Engineer: The target is a DUF2577 domain-containing protein from Fusobacterium.

Target sequence: MKLKQLLMDEGKNIVSMIIESKEMTYSSSNISKIDLIPVGVGNYTLVLNEVVFDFTDEEVEKDGNLKNGVYYFDLGKAKIEVVLR

Starting nanobody: QVQLVESGGGSVQAGGSLRLSCAASGQTDDILVMGWFRQAPGKEREGVAALRVYLGSTYYADSVKGRFTVSLDNAKNTVYLQMNSLKPEDTALYYCAAGSYHALHPLDVSSYNYWGQGTQVTVSA

All structures and binding outcomes here are computed, not measured.

What happens on changing the binder's tyrosine 59 to isoleucine, in CDR2?

Analyst: That is predicted to impair binding severely. Tyr59 hydrogen-bonds to the target's Glu20, while the variant has no reliable pose. A branched, nonpolar side chain may be a poor neighbour for that carboxylate.

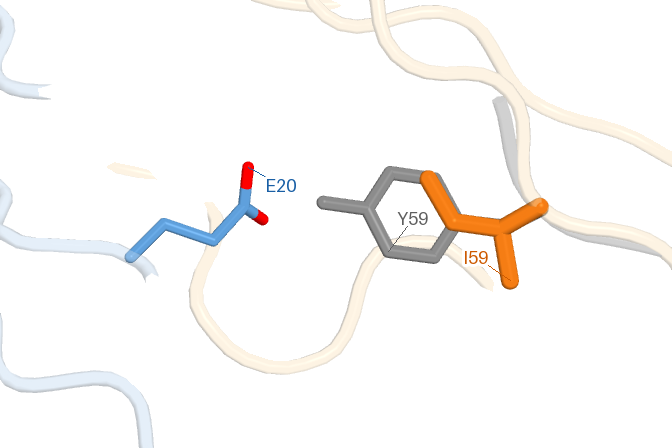
Tyrosine 59 to isoleucine, overlaid on the baseline pose, with the old side chain gray, the new one orange and target Glu20 blue. These views use one predicted model apiece and draw its polar contacts as dashes; the text follows the consensus of the predictions, so the two can differ.

Engineer: What about leucine 32 to isoleucine, in CDR1?

Analyst: The edit is predicted to be damaging. Leu32 rests against the target's Val83, and with isoleucine the binder's placement becomes uncertain. Both are hydrophobic and equal in size, so where the side chain branches probably matters.

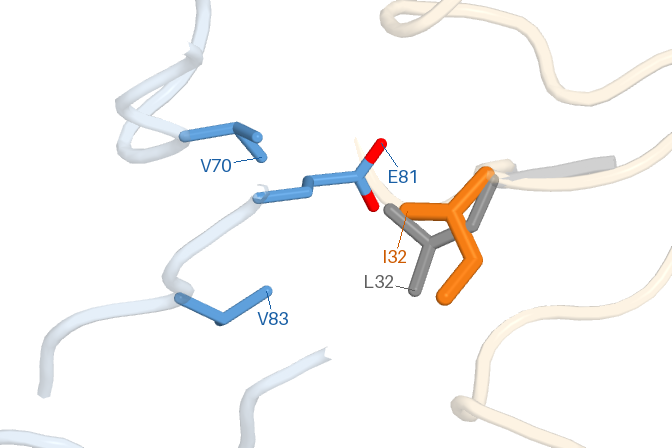
Leucine 32 to isoleucine, beside target Val70, Glu81 and Val83.

Engineer: And leucine 32 to phenylalanine, with serine 57 to asparagine in CDR2?

Analyst: Together they are predicted to be very damaging. No dependable pose replaces Leu32's contact with target Val83 or Ser57's hydrogen bond to target Glu20. Both new side chains are larger, and either could crowd its site.

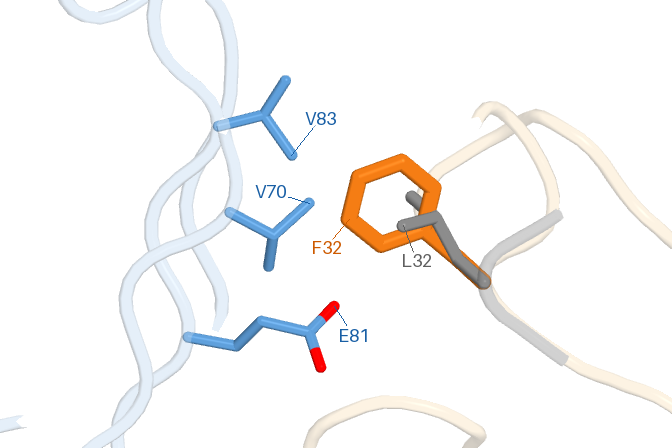
Leucine 32 to phenylalanine, overlaid on the baseline pose near target Val70, Glu81 and Val83.

Engineer: How do tyrosine 54 to isoleucine in CDR2 and histidine 102 to leucine in CDR3 fare?

Analyst: They are predicted to impair binding greatly. Tyr54 lies against the target's Lys67, Val70, Tyr72 and Glu81 and hydrogen-bonds to its Asn68. His102 hydrogen-bonds to target Ser16, Glu81 and the Met17 backbone. Aliphatic side chains cannot make those bonds, which may be why no convincing pose emerges.

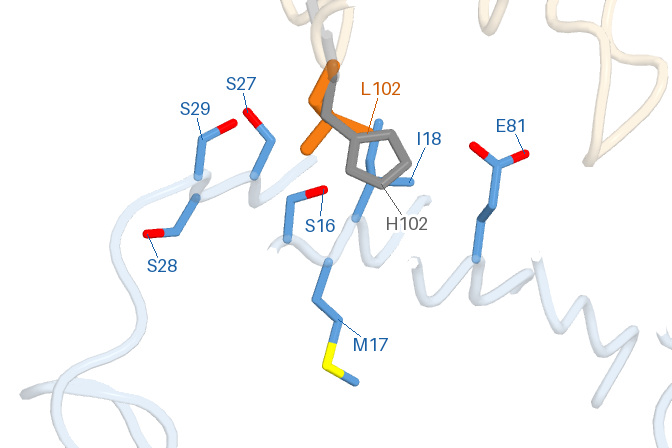
Histidine 102 to leucine, overlaid on the baseline pose among target Ser16, Met17, Ile18 and Glu81.

Engineer: What comes of aspartate 29 to serine in CDR1, with leucine 104 to threonine in CDR3?

Analyst: This pair is predicted to improve binding and becomes the baseline. The binder's Ser29 still touches target Asn68, though without aspartate's hydrogen bond. Thr104 keeps leucine's contact with target Thr25 and adds a hydrogen bond to target Ser27. A small polar residue plausibly suits that hydroxyl-bearing strand, but either edit could be responsible.

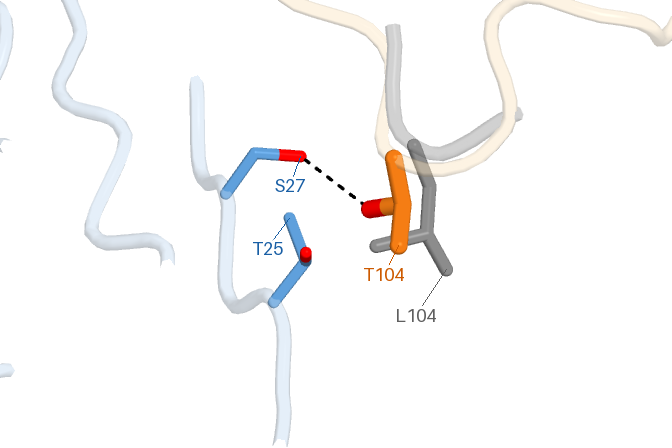
Leucine 104 to threonine, beside target Thr25 and Ser27.

Engineer: From there, what about serine 57 to alanine, with alanine 103 to asparagine in CDR3?

Analyst: The design is predicted to be highly damaging to binding, and its pose is unresolved. Alanine lacks the hydroxyl that Ser57 offers target Glu20. Ala103 only grazes target Ile18 and Ser27, but there may be little room for asparagine.

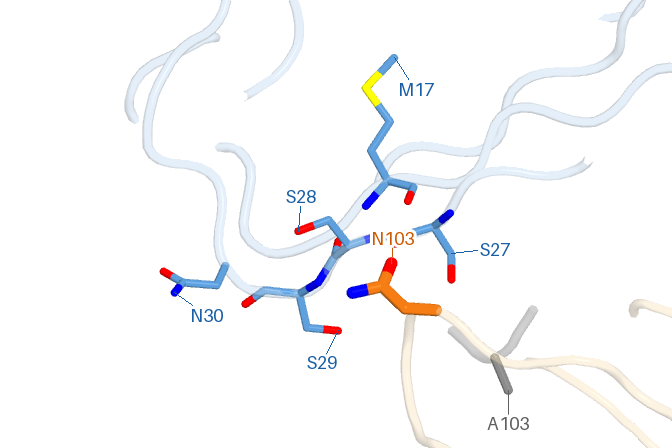
Alanine 103 to asparagine, overlaid on the baseline pose near target Met17 and Ser27 through Asn30.

Engineer: Within CDR2, how about leucine 55 to glutamate and serine 57 to lysine?

Analyst: These are predicted to impair binding sharply. Leu55 sits against target Lys79 and Glu81, with a backbone hydrogen bond to Lys79. The variant cannot be placed reliably. Glutamate might be repelled by Glu81, and lysine might be too long for the spot where Ser57 meets target Glu20.

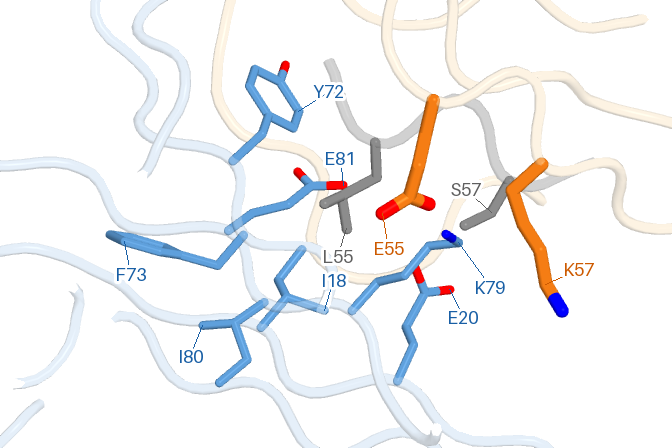
Leucine 55 to glutamate and serine 57 to lysine, with target Ile18, Glu20, Lys79 and Glu81.

Engineer: And leucine 32 to proline with tyrosine 59 to phenylalanine?

Analyst: That combination is predicted to be very damaging, leaving no trustworthy pose. Proline could bend CDR1 and give up leucine's packing against target Val83. Phenylalanine keeps the ring but would offer target Glu20 nothing polar.

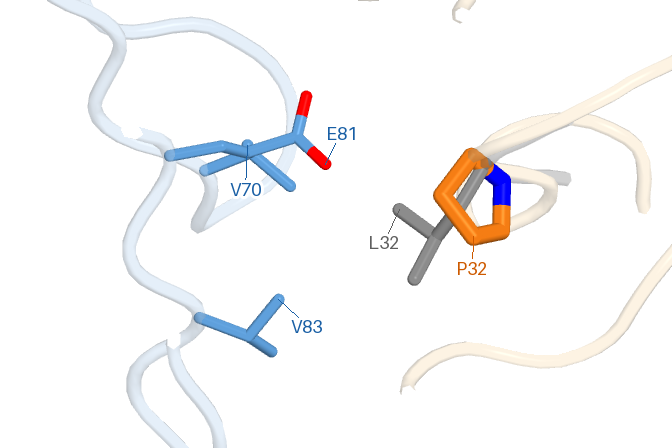
Leucine 32 to proline, overlaid on the baseline pose beside target Val70, Glu81 and Val83.

Engineer: What do serine 29 to phenylalanine and tyrosine 54 to glycine do?

Analyst: They are predicted to impair binding heavily, and the new contacts are uncertain. Glycine removes the ring that covers target Lys67, Val70 and Tyr72, while phenylalanine puts bulk where serine meets target Asn68. Either could account for the loss.

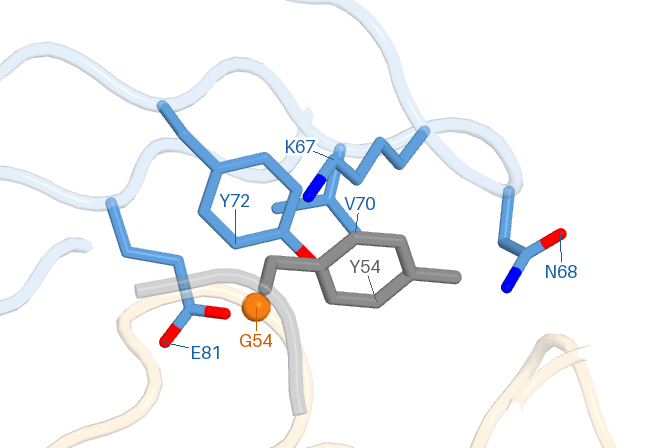
Tyrosine 54 to glycine, with target Lys67, Asn68, Val70 and Tyr72.

Engineer: At the same positions, what about serine 29 to glutamine and tyrosine 54 to phenylalanine?

Analyst: Those are predicted to be damaging. Gln29 still touches target Asn68, and Phe54 keeps the ring's contacts with target Lys67, Val70, Tyr72 and Glu81. The hydrogen bond from Tyr54 to Asn68 disappears, suggesting that the hydroxyl is useful, though glutamine may share the cost.

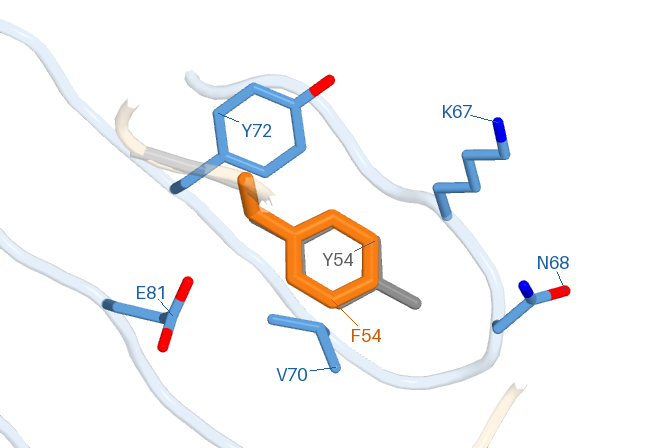
Tyrosine 54 to phenylalanine, among target Lys67, Asn68, Val70, Tyr72 and Glu81.

Engineer: Suppose tyrosine 54 to phenylalanine comes with histidine 102 to glutamate?

Analyst: Then the edits are predicted to be severely damaging. No clear pose forms. Since Phe54 allows one in the previous design, suspicion falls on glutamate, which would put a negative charge where His102 bonds to the target's acidic Glu81. Its effect is not isolated, however.

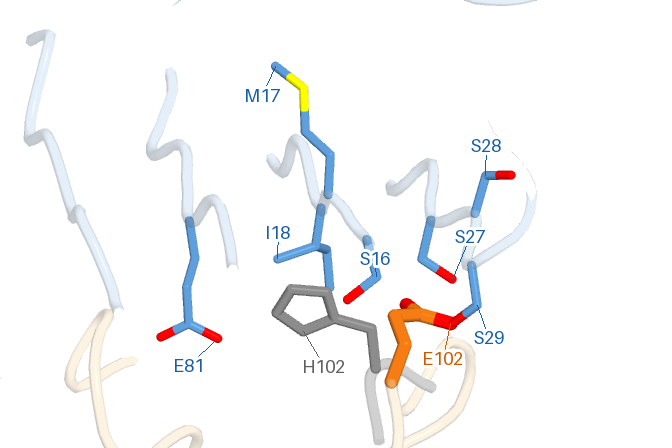
Histidine 102 to glutamate, overlaid on the baseline pose near target Ser16, Met17, Ile18 and Glu81.

Engineer: What about serine 29 to asparagine alone?

Analyst: It is predicted to be tolerated, with binding essentially unchanged, so the baseline keeps serine. Asn29 retains the contact with target Asn68 and adds a hydrogen bond to it. Such a bond may gain little over the bonds to water it replaces.

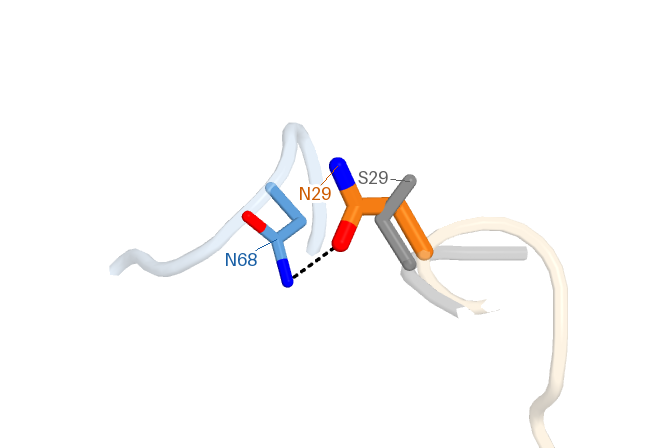
Serine 29 to asparagine, beside target Asn68.

Engineer: How do tyrosine 54 to leucine and histidine 102 to lysine compare with the baseline?

Analyst: They are predicted to impair binding greatly, with no settled pose. Leucine lacks Tyr54's flat ring and its hydroxyl for target Asn68. Lysine could complement target Glu81 in charge, yet may not reproduce histidine's fit against target Ser16, Met17 and Ile18.

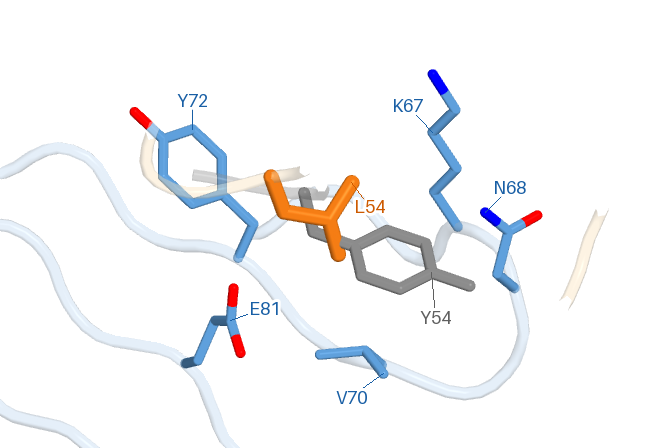
Tyrosine 54 to leucine, with target Lys67, Asn68, Val70 and Tyr72.

Engineer: And tyrosine 59 to lysine by itself?

Analyst: This edit is predicted to be advantageous and joins the baseline. Tyrosine's hydrogen bond to target Glu20 goes, and Lys59 makes no lasting contact, so the contacts don't explain the gain. Longer-range attraction to Glu20 is possible, and would fit the poor result with uncharged isoleucine.

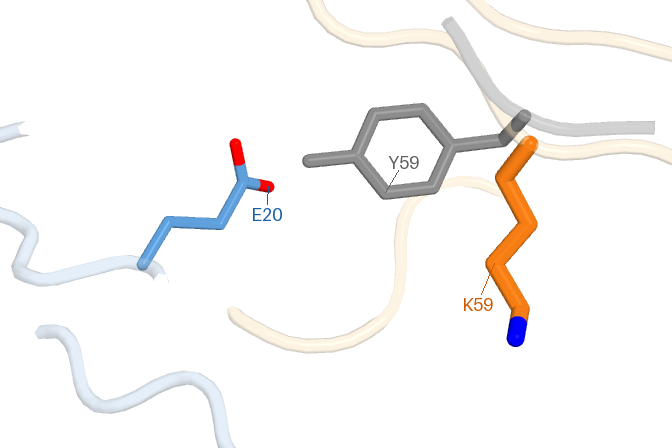
Tyrosine 59 to lysine, near target Glu20.

Engineer: What follows from tyrosine 54 to methionine and histidine 102 to tyrosine?

Analyst: The pair is predicted to be highly damaging, and the binder's position is unclear. Methionine cannot replace Tyr54's hydrogen bond to target Asn68, and tyrosine may be too large for histidine's place beside target Met17 and Ile18.

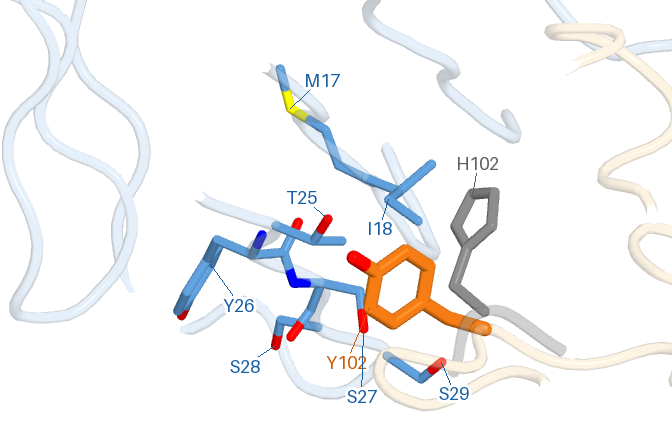
Histidine 102 to tyrosine, overlaid on the baseline pose near target Met17, Ile18 and Thr25 through Ser29.

Engineer: In CDR2, what about arginine 52 to tyrosine with tyrosine 54 to lysine?

Analyst: Those are predicted to impair binding severely. Arg52 leans on target Ile18 and forms a salt bridge with target Glu20, which tyrosine cannot do. Lys54 would bring positive charge near the target's Lys67. Without a credible pose, both remain possible causes.

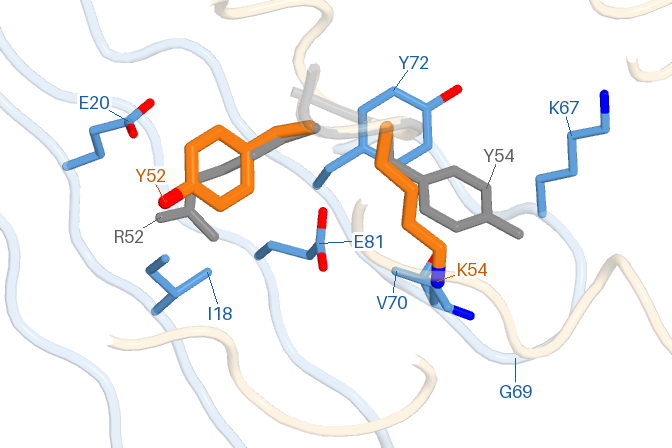
Arginine 52 to tyrosine and tyrosine 54 to lysine, with target Ile18, Glu20, Lys67, Val70 and Tyr72.

Engineer: In CDR3, what about histidine 102 to asparagine with alanine 103 to proline?

Analyst: They are predicted to improve binding, and both enter the baseline. Asn102 gives up histidine's contacts with target Ser16 and Met17, but still touches Ile18 and hydrogen-bonds to Glu81, and its backbone now bonds to target Ser27. Pro103, like alanine, only brushes Ile18 and Ser27.

Elsewhere, target Glu81 gains contact with binder Leu32 and loses it with Tyr54, and binder Tyr101 meets the target's Ser29. Binder Thr104 trades its earlier bonding with Ser27 for a bond to that residue's backbone. Proline may stiffen the loop while asparagine preserves a compact polar contact, but their contributions cannot be separated.

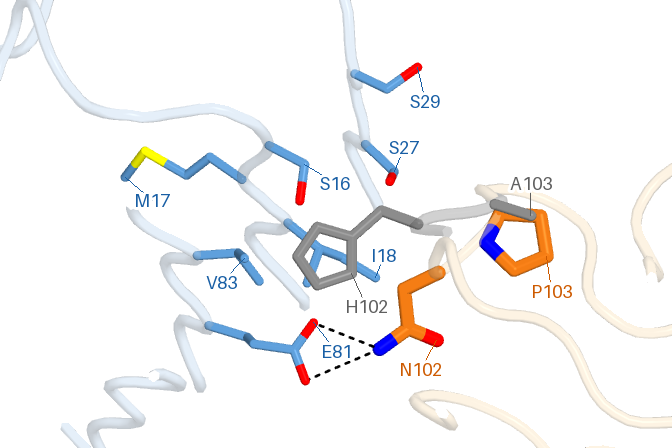
Histidine 102 to asparagine and alanine 103 to proline, among target Ser16, Met17, Ile18, Ser27 and Glu81.

Engineer: How about aspartate 30 to serine in CDR1 and tyrosine 101 to valine in CDR3?

Analyst: These edits are predicted to be advantageous and are carried forward. Neither residue at position 30 holds a contact with the target. Val101 touches the target's Ser29 as tyrosine does, and binder Leu32 now also reaches target Val70. The loops may settle more closely, though the edited residues' own contacts offer no explanation.

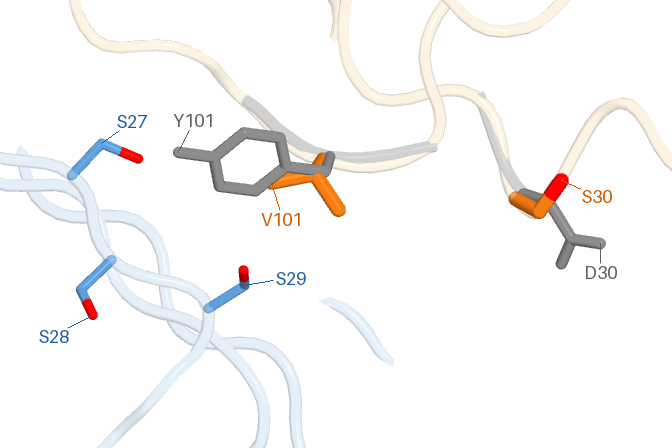
Tyrosine 101 to valine and aspartate 30 to serine, with target Ser27, Ser28 and Ser29.

Engineer: And leucine 32 to glutamine with leucine 55 to arginine?

Analyst: That is predicted to be very damaging. In the baseline, Leu32 nestles against target Val70, Glu81 and Val83, and Leu55 against target Ile18, Lys79 and Glu81. The variant has no reliable pose. Polar replacements probably suit these surfaces poorly, since even charged target residues offer carbon chains for packing.

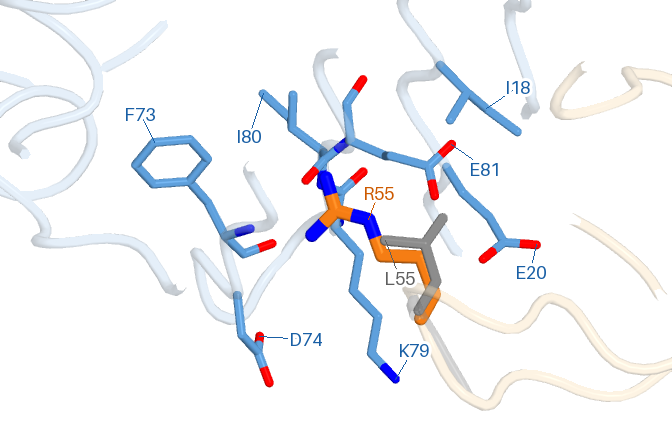
Leucine 55 to arginine, overlaid on the baseline pose near target Ile18, Glu20, Lys79 and Glu81.

Engineer: Which design comes out best overall?

Analyst: The current baseline, whose edits together are predicted to improve binding greatly over the start, with a confidently modelled interface. It carries aspartate 29 to serine, aspartate 30 to serine, tyrosine 59 to lysine, tyrosine 101 to valine, histidine 102 to asparagine, alanine 103 to proline and leucine 104 to threonine.

Final sequence: QVQLVESGGGSVQAGGSLRLSCAASGQTSSILVMGWFRQAPGKEREGVAALRVYLGSTKYADSVKGRFTVSLDNAKNTVYLQMNSLKPEDTALYYCAAGSVNPTHPLDVSSYNYWGQGTQVTVSA

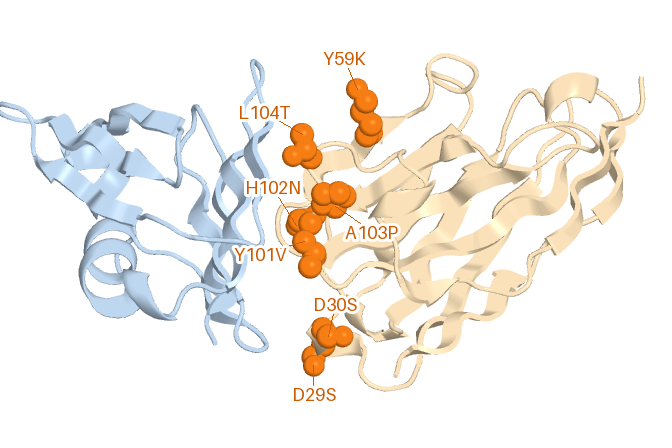
The whole final complex, with the target pale blue, the binder pale orange and side chains that differ from the start as orange spheres.

Engineer: So what does this target want from a binder?

Analyst: The predictions favor hydrophobic packing across the target's strands, bordered by well-fitted polar groups. The binder's Leu32 covers target Val70, Glu81 and Val83, and its Leu55 covers target Ile18, Lys79 and Glu81. Binder Tyr54 supplies a ring for target Lys67, Val70 and Tyr72 and a hydroxyl for Asn68. Around target Glu20, they favor donors and positive charge: Arg52 for the salt bridge, Ser57 for a hydrogen bond and Lys59 nearby.

In CDR3, the favored combination is compact: Val101, Asn102, Pro103 and Thr104, with hydrogen bonds to target Glu81 and Ser27. Binder position 29 accepts serine or asparagine.

The predictions argue against reshaping Leu32 or putting a nonpolar residue such as isoleucine at 59. On the less certain evidence of paired edits, they also disfavor replacing Arg52, Tyr54 or Ser57, adding charge at 55, and placing aliphatic, charged or larger side chains at 102.